Scientist: The target is a bacterial bacteriocin immunity protein, and the binder is a nanobody, numbered sequentially rather than by an antibody scheme.

Target: MKKMTKKELIELVKKIKNCEGSEEEIDDMIDILEKNIIYPDISNLIFYDEKTPEEIIDIALAYKAIQL

Starting nanobody: QVQLQESGGGLVQAGGSLRLSCAASGRTYKIPVMGWFRQAPGTEREFVAAIILRLGLTYYADSVKGRFTISIDKAKNTVYLQMNSLKPEDTAVYYCAAIGEDEDGLLEDYWGQGTQVTVSS

A model of the two together, with the target as the first chain:
Amino acid sequence: MKKMTKKELIELVKKIKNCEGSEEEIDDMIDILEKNIIYPDISNLIFYDEKTPEEIIDIALAYKAIQL
Amino acid sequence: QVQLQESGGGLVQAGGSLRLSCAASGRTYKIPVMGWFRQAPGTEREFVAAIILRLGLTYYADSVKGRFTISIDKAKNTVYLQMNSLKPEDTAVYYCAAIGEDEDGLLEDYWGQGTQVTVSS
Repeated sequence: MKKMTKKELIELVKKIKNCEGSEEEIDDMIDILEKNIIYPDISNLIFYDEKTPEEIIDIALAYKAIQL
Repeated sequence: QVQLQESGGGLVQAGGSLRLSCAASGRTYKIPVMGWFRQAPGTEREFVAAIILRLGLTYYADSVKGRFTISIDKAKNTVYLQMNSLKPEDTAVYYCAAIGEDEDGLLEDYWGQGTQVTVSS
């Protein structure tokens, strides 16, 4: 499976935040994101807002860094 | 590509302080996160501190909270680790690390060469 770029991850978060798709499509996007980002309950980060998609990805990357 | 260069390590007595520096060069505008790790002989590498460069948000291992402070000088693309109240248990090689984008936009881990910190009794 090919890794996603940072831009692709940001766009995926943007689509999820904006609910761009059916409920099933949004659930699929969340599943894809969770396979590419190690962050507990990333849905909470996305929907408990005040963060842009770029900021959300940066926070998730900090969590990944901690696990290195 | 990103290169990381640590400095500031050395020998210090328990209770003392040191400040480590990590200068980033290369594609520095593509680095969202930088941090510090350490490894003592016979142990696994452990996380010390991290900072989200754009947000200024910081994270610390429990073992160093209240004693160590990570900070950034964005103009110099340099991250610092201020280490106060040092203990012999803090003796380790300290590594700077970054998560950044490669040429293709994929996220990669970058590591410095390490700097020795030795805390004597």

Where is the site?

Colleague: It spans the target's N-terminal stretch, around K3 to L9, and its largely helical C-terminal region, K51 to L68. Every structure and binding effect here comes from computational prediction, not measurement.

Scientist: Take L55Y+L107F. Nanobody L55, in CDR2, rests against target E55 and I59, and L107, in CDR3, against K6 and L61. What do aromatic rings do there?

Colleague: The design ranks far lower than the start and has no reliable pose. Either ring may be too bulky, but their effects can't be separated.

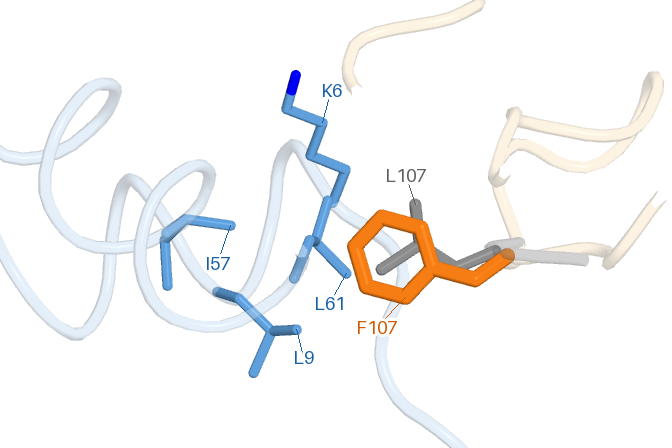
L107F beside target K6, L9, I57 and L61, with the old side chain gray, the new one orange and the target blue. The close-ups each come from a single predicted structure, whose polar contacts are dashed; the text goes by what most predictions agree on, which may be fewer bonds.

Scientist: What about R54W+L55F+Y59K+G105E? In CDR2, R54 forms a salt bridge with target D58 and hydrogen-bonds to E54's backbone, L55 touches E55 and I59, and Y59 covers A62 and I66. In CDR3, G105 makes a backbone hydrogen bond with target K6.

Colleague: That is predicted to be very harmful, leaving no trustworthy placement. Tryptophan cannot replace the salt bridge, and lysine probably suits the nonpolar patch poorly.

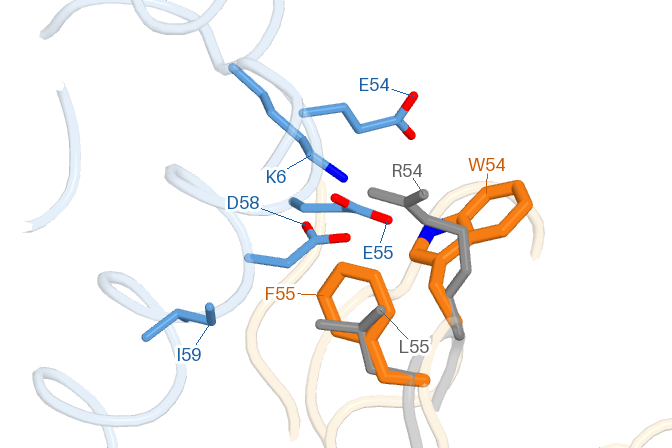
R54W and L55F near target K6, E54, E55, D58 and I59.

Scientist: And I52M+Y59W+G105W+L106W? Besides those Y59 and G105 contacts, it involves CDR2's I52, on target D58, I59 and A62, and CDR3's L106, on K3 and T5.

Colleague: It ranks much lower, without a dependable pose. Three new tryptophans may crowd the interface. The start remains the working design.

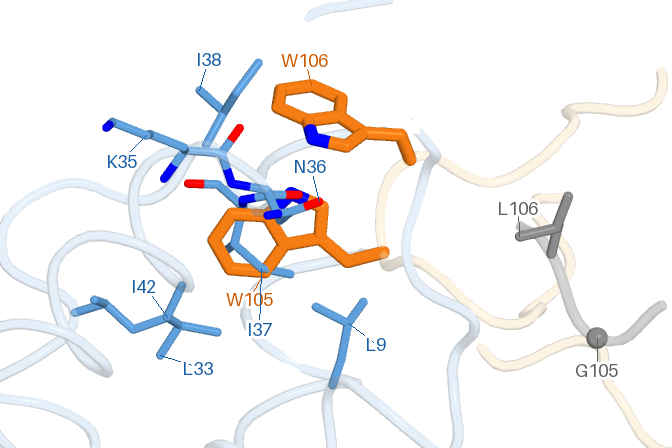
G105W and L106W, laid onto the earlier design's pose, with target L9, L33, K35, N36, I37, I38 and I42.

Scientist: How does L55M+D109A fare? L55 lies on target E55 and I59, while D109, in CDR3, has a salt bridge to K64 and touches L68.

Colleague: It ranks higher and becomes the working design. M55 keeps leucine's partners and also reaches target K51. A109 retains L68 but gives up the salt bridge. Nanobody R54 loses its close fit against E54 and sits near the like-charged K6. Flexible methionine may follow this surface better, and exposed salt bridges often contribute little, but neither mutation is isolated.

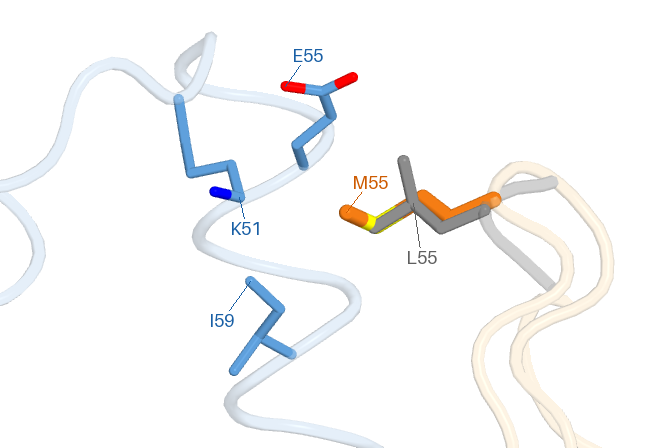
L55M with target K51, E55 and I59.

Scientist: From there, what happens with L106M+L107P? These leucines meet target K3 and T5, and K6 and L61, respectively.

Colleague: The pair is predicted to be strongly harmful. M106 adds target M4, but P107 keeps only L61. Nanobody R45 loses its hydrogen bond to L68's backbone, Y59 loses A62, and I99 loses K64. Proline's constrained backbone may distort CDR3.

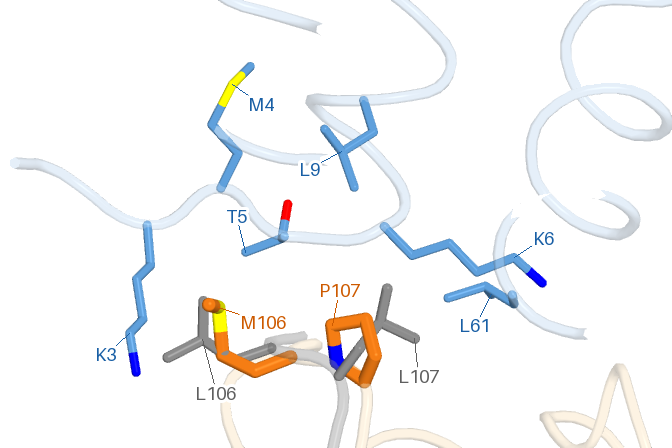
L106M and L107P with target K3, M4, T5, K6, L9 and L61.

Scientist: Consider R54Y+L106Y. R54 pairs with target D58, close to K6, and L106 touches K3 and T5.

Colleague: This ranks lower. Y54 lies against D58 and hydrogen-bonds to it, and Y106 adds target M4. Other contacts shift: nanobody P32 trades L61 for D58, F37 gains A65 and L57 gains I59, while the R45 hydrogen bond and I99's contact with K64 disappear. A neutral hydrogen bond may be a poor substitute for the charge pair.

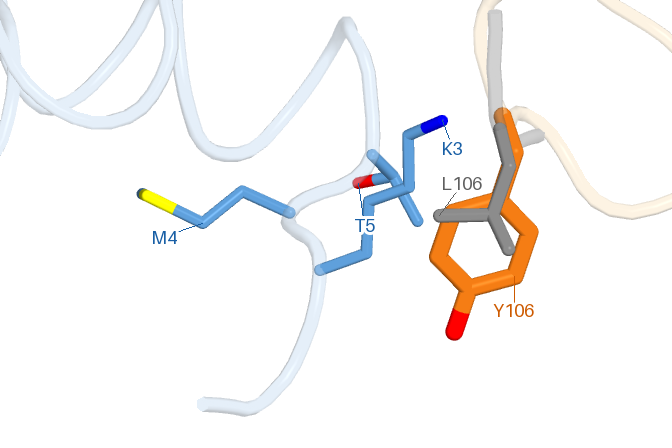
L106Y with target K3, M4 and T5.

Scientist: What of K30N+Y59S? K30, in CDR1, has no consistent partner, and Y59 covers target A62 and I66.

Colleague: It is predicted to be harmful. N30 only grazes target K6, S59 only brushes I66, and I99 loses K64. Serine is probably too small to cover that nonpolar patch.

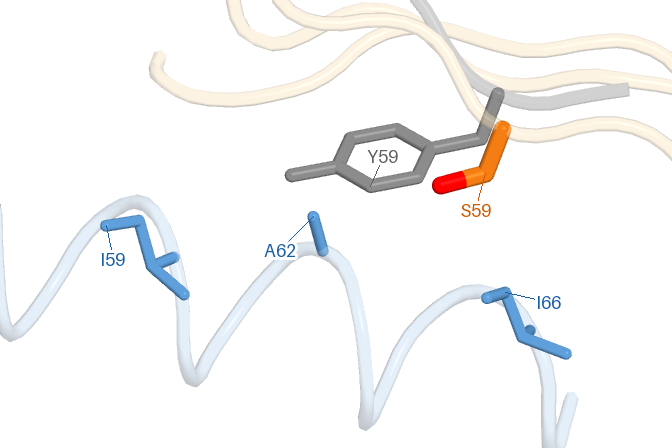
Y59S with target I59, A62 and I66.

Scientist: Suppose CDR3 takes I99Q+L107N. I99 sits against target L61, K64 and A65, and L107 against K6 and L61.

Colleague: The design ranks far lower, and its placement is uncertain. Both mutations put polar amides by target L61, likely sacrificing hydrophobic contact.

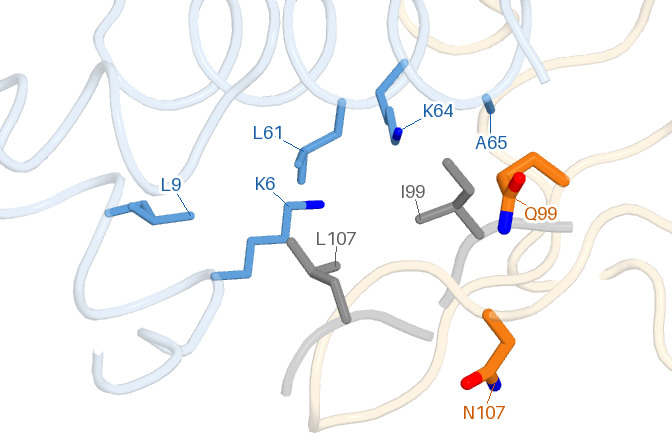
I99Q and L107N near target K6, L9, L61, K64 and A65.

Scientist: How about V33E+I52V+M55F+D104N? CDR1's V33 touches target L61 and A62, I52 touches D58, I59 and A62, and M55 spans K51, E55 and I59. CDR3's D104 just skims T5.

Colleague: The set is predicted to be very harmful, with no convincing pose. Burying glutamate against nonpolar residues is one plausible cause.

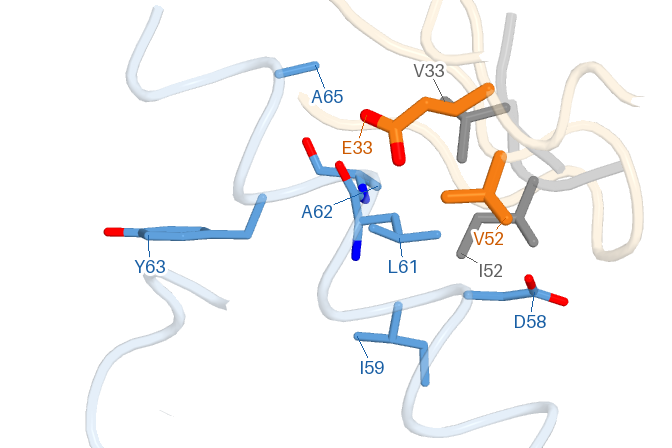
V33E and I52V near target D58, I59, L61, A62, Y63 and A65.

Scientist: And P32T+V33A+I52V+R54T? P32, in CDR1, leans on target L61, V33 and I52 share A62, and R54 pairs with D58.

Colleague: It ranks much lower and finds no settled pose. Shorter side chains may leave gaps along the helix, and threonine cannot form the salt bridge.

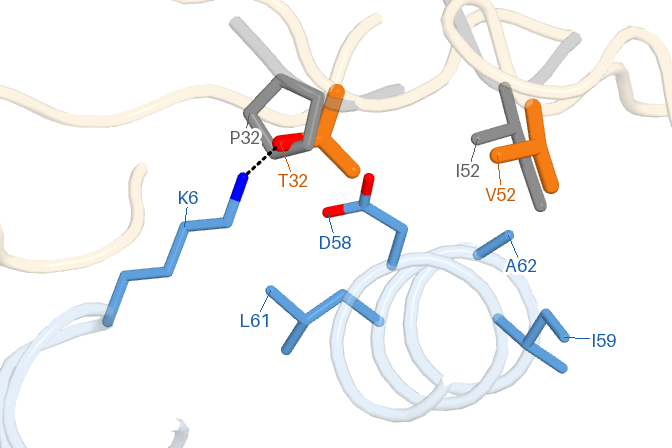
P32T and I52V near target K6, D58, I59, L61 and A62.

Scientist: What does T28G+I31L+P32D+L53V do? P32 touches target L61, whereas T28 and I31 in CDR1 and L53 in CDR2 have no lasting contacts.

Colleague: It is predicted to be helpful, and joins L55M+D109A in the working design. D32 keeps L61 and forms a salt bridge with target K6, despite lying near the like-charged D58. Nanobody V33 gains A65, and R54 regains E54. The new charge pair is a plausible explanation, though the other mutations, still without contacts, could help by shaping the loops.

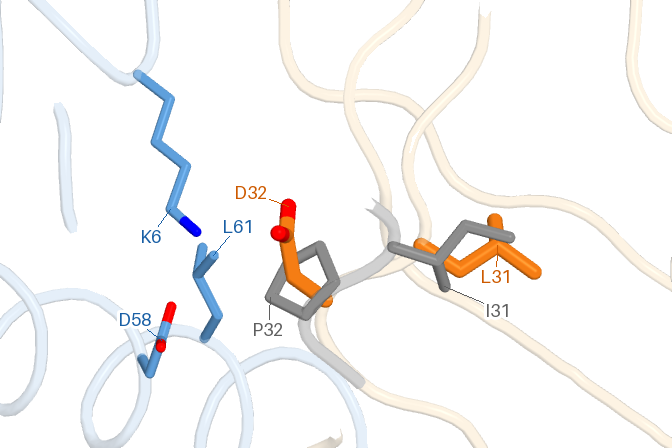
P32D and I31L with target K6, D58 and L61.

Scientist: On that background, what about R54I+A97F+G105K+A109I? R54 engages target E54 and D58, CDR3's A97 has no regular partner, G105 bonds to K6's backbone, and A109 touches L68.

Colleague: That ranks lower. F97 reaches target A65 and I109 keeps L68, but I54 loses steady contact, and K105 touches T5 instead of bonding to K6. V33 loses A65 and I99 loses K64. The lost polar links probably outweigh the added contacts.

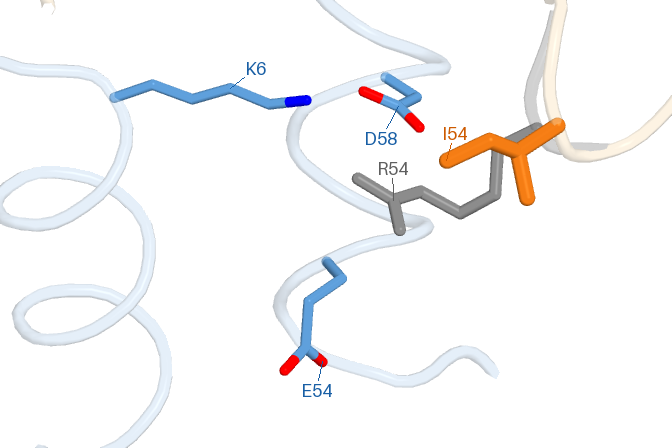
R54I with target K6, E54 and D58.

Scientist: Take D32N+R54P+E101D+A109W. D32 pairs with target K6 and R54 with D58, while CDR3's E101 rests against K6 and A109 against L68.

Colleague: This is predicted to be severely harmful, and no reliable pose emerges. Removing both salt bridges could explain it, as could proline straining CDR2.

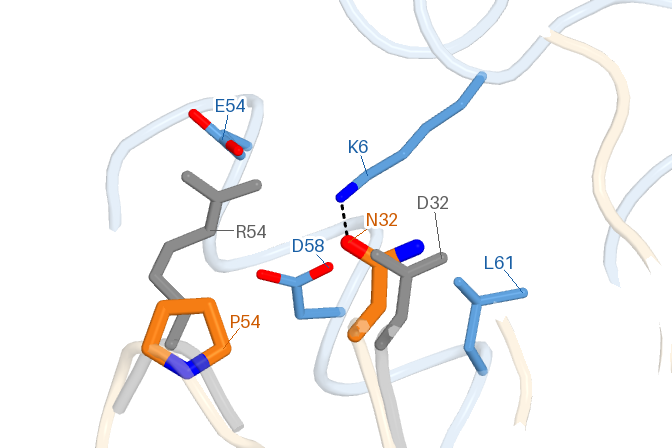
D32N and R54P near target K6, E54, D58 and L61.

Scientist: What happens with D32Y+I52T+E101G+L106F? D32 and E101 both meet target K6, I52 sits on D58, I59 and A62, and L106 on K3 and T5.

Colleague: It ranks far lower. Y32 touches K6 and L61 without a salt bridge, G101 loses contact, and T52 only grazes D58 and A62. F106 adds target M4, but M55 loses K51 and I99 loses L61. Stripping the acids from around K6 and loosening the helix contacts may both cost.

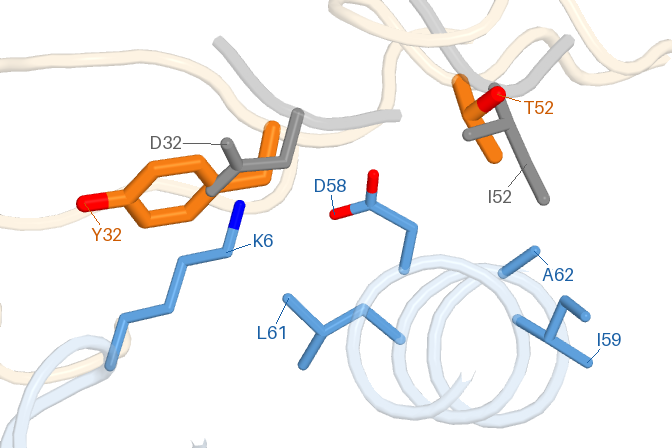
D32Y and I52T with target K6, D58, I59, L61 and A62.

Scientist: And G56L+A109Y? G56, in CDR2, makes no stable contact, and A109 touches target L68.

Colleague: They are predicted to be harmful together. L56 has no partner either. Y109 keeps L68 and adds target K64, but I99 loses K64, V33 loses A65 and D32 loses L61. The ring may displace its neighbours, or CDR2 may need glycine's flexibility.

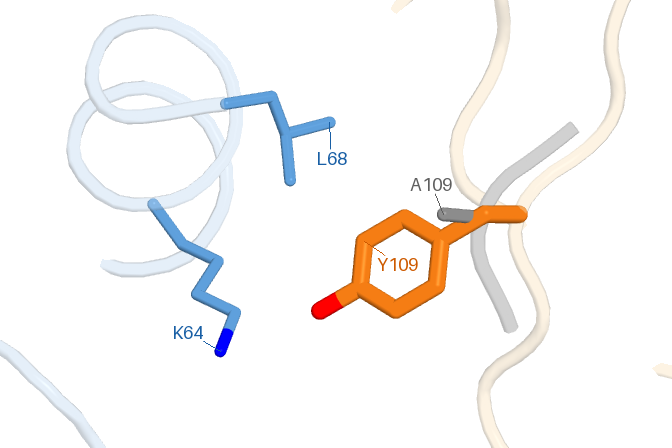
A109Y with target K64 and L68.

Scientist: How does I52T+Y59S+I99M+L106D fare? I52 and Y59 cover the target from D58 to I66, I99 touches L61, K64, A65 and L68, and L106 touches K3 and T5.

Colleague: It ranks much lower, with no dependable placement. Three hydrophobic side chains become smaller and polar, probably eroding the fit.

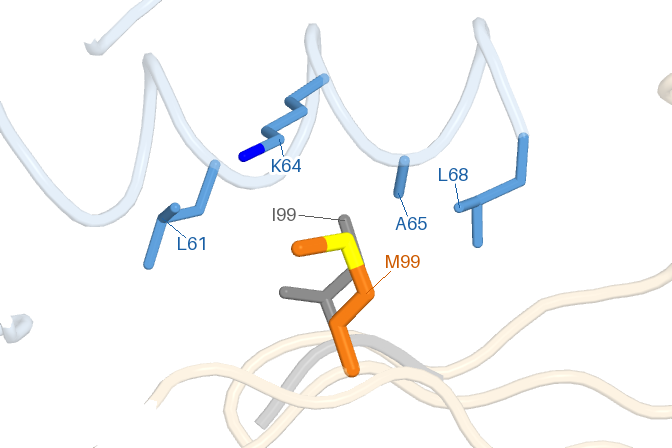
I99M near target L61, K64, A65 and L68.

Scientist: Which design is best overall?

Colleague: The one carrying T28G+I31L+P32D+L53V+L55M+D109A. It ranks far higher than the start, and its predicted interface is moderately confident.

Final nanobody: QVQLQESGGGLVQAGGSLRLSCAASGRGYKLDVMGWFRQAPGTEREFVAAIIVRMGLTYYADSVKGRFTISIDKAKNTVYLQMNSLKPEDTAVYYCAAIGEDEDGLLEAYWGQGTQVTVSS

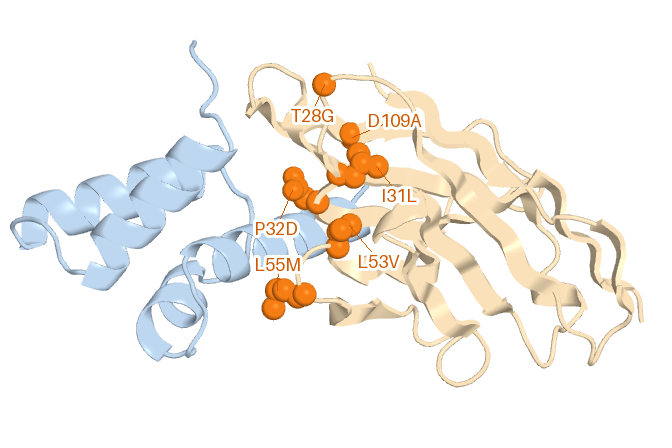
The whole final complex, with the target pale blue, the nanobody pale orange and side chains that differ from the start as orange spheres.

Scientist: So what does this target want from a binder?

Colleague: Mutations always come in groups, so individual preferences are inferences. The predictions favor hydrophobic cover for target I59, L61, A62, A65 and I66, supplied by nanobody V33, I52, Y59, I99 and L107, with flexible M55 reaching K51. Framework F37, F47 and W111 cover target I66 and L68, and R45 hydrogen-bonds to L68's backbone.

They also favor complementary charges: an acid at nanobody position 32 for target K6, with E101 nearby, and arginine at 54 for target D58. Keeping G105 and L106 preserves the fit along the target's N-terminus, and small alanine suits position 109.

The predictions argue against aromatic rings at nanobody positions 55, 107 and 109, proline at 54 or 107, and smaller or polar replacements in the hydrophobic patch. Extra contact alone is a poor guide: every design that reaches target M4 from position 106 ranks lower while losing contacts elsewhere.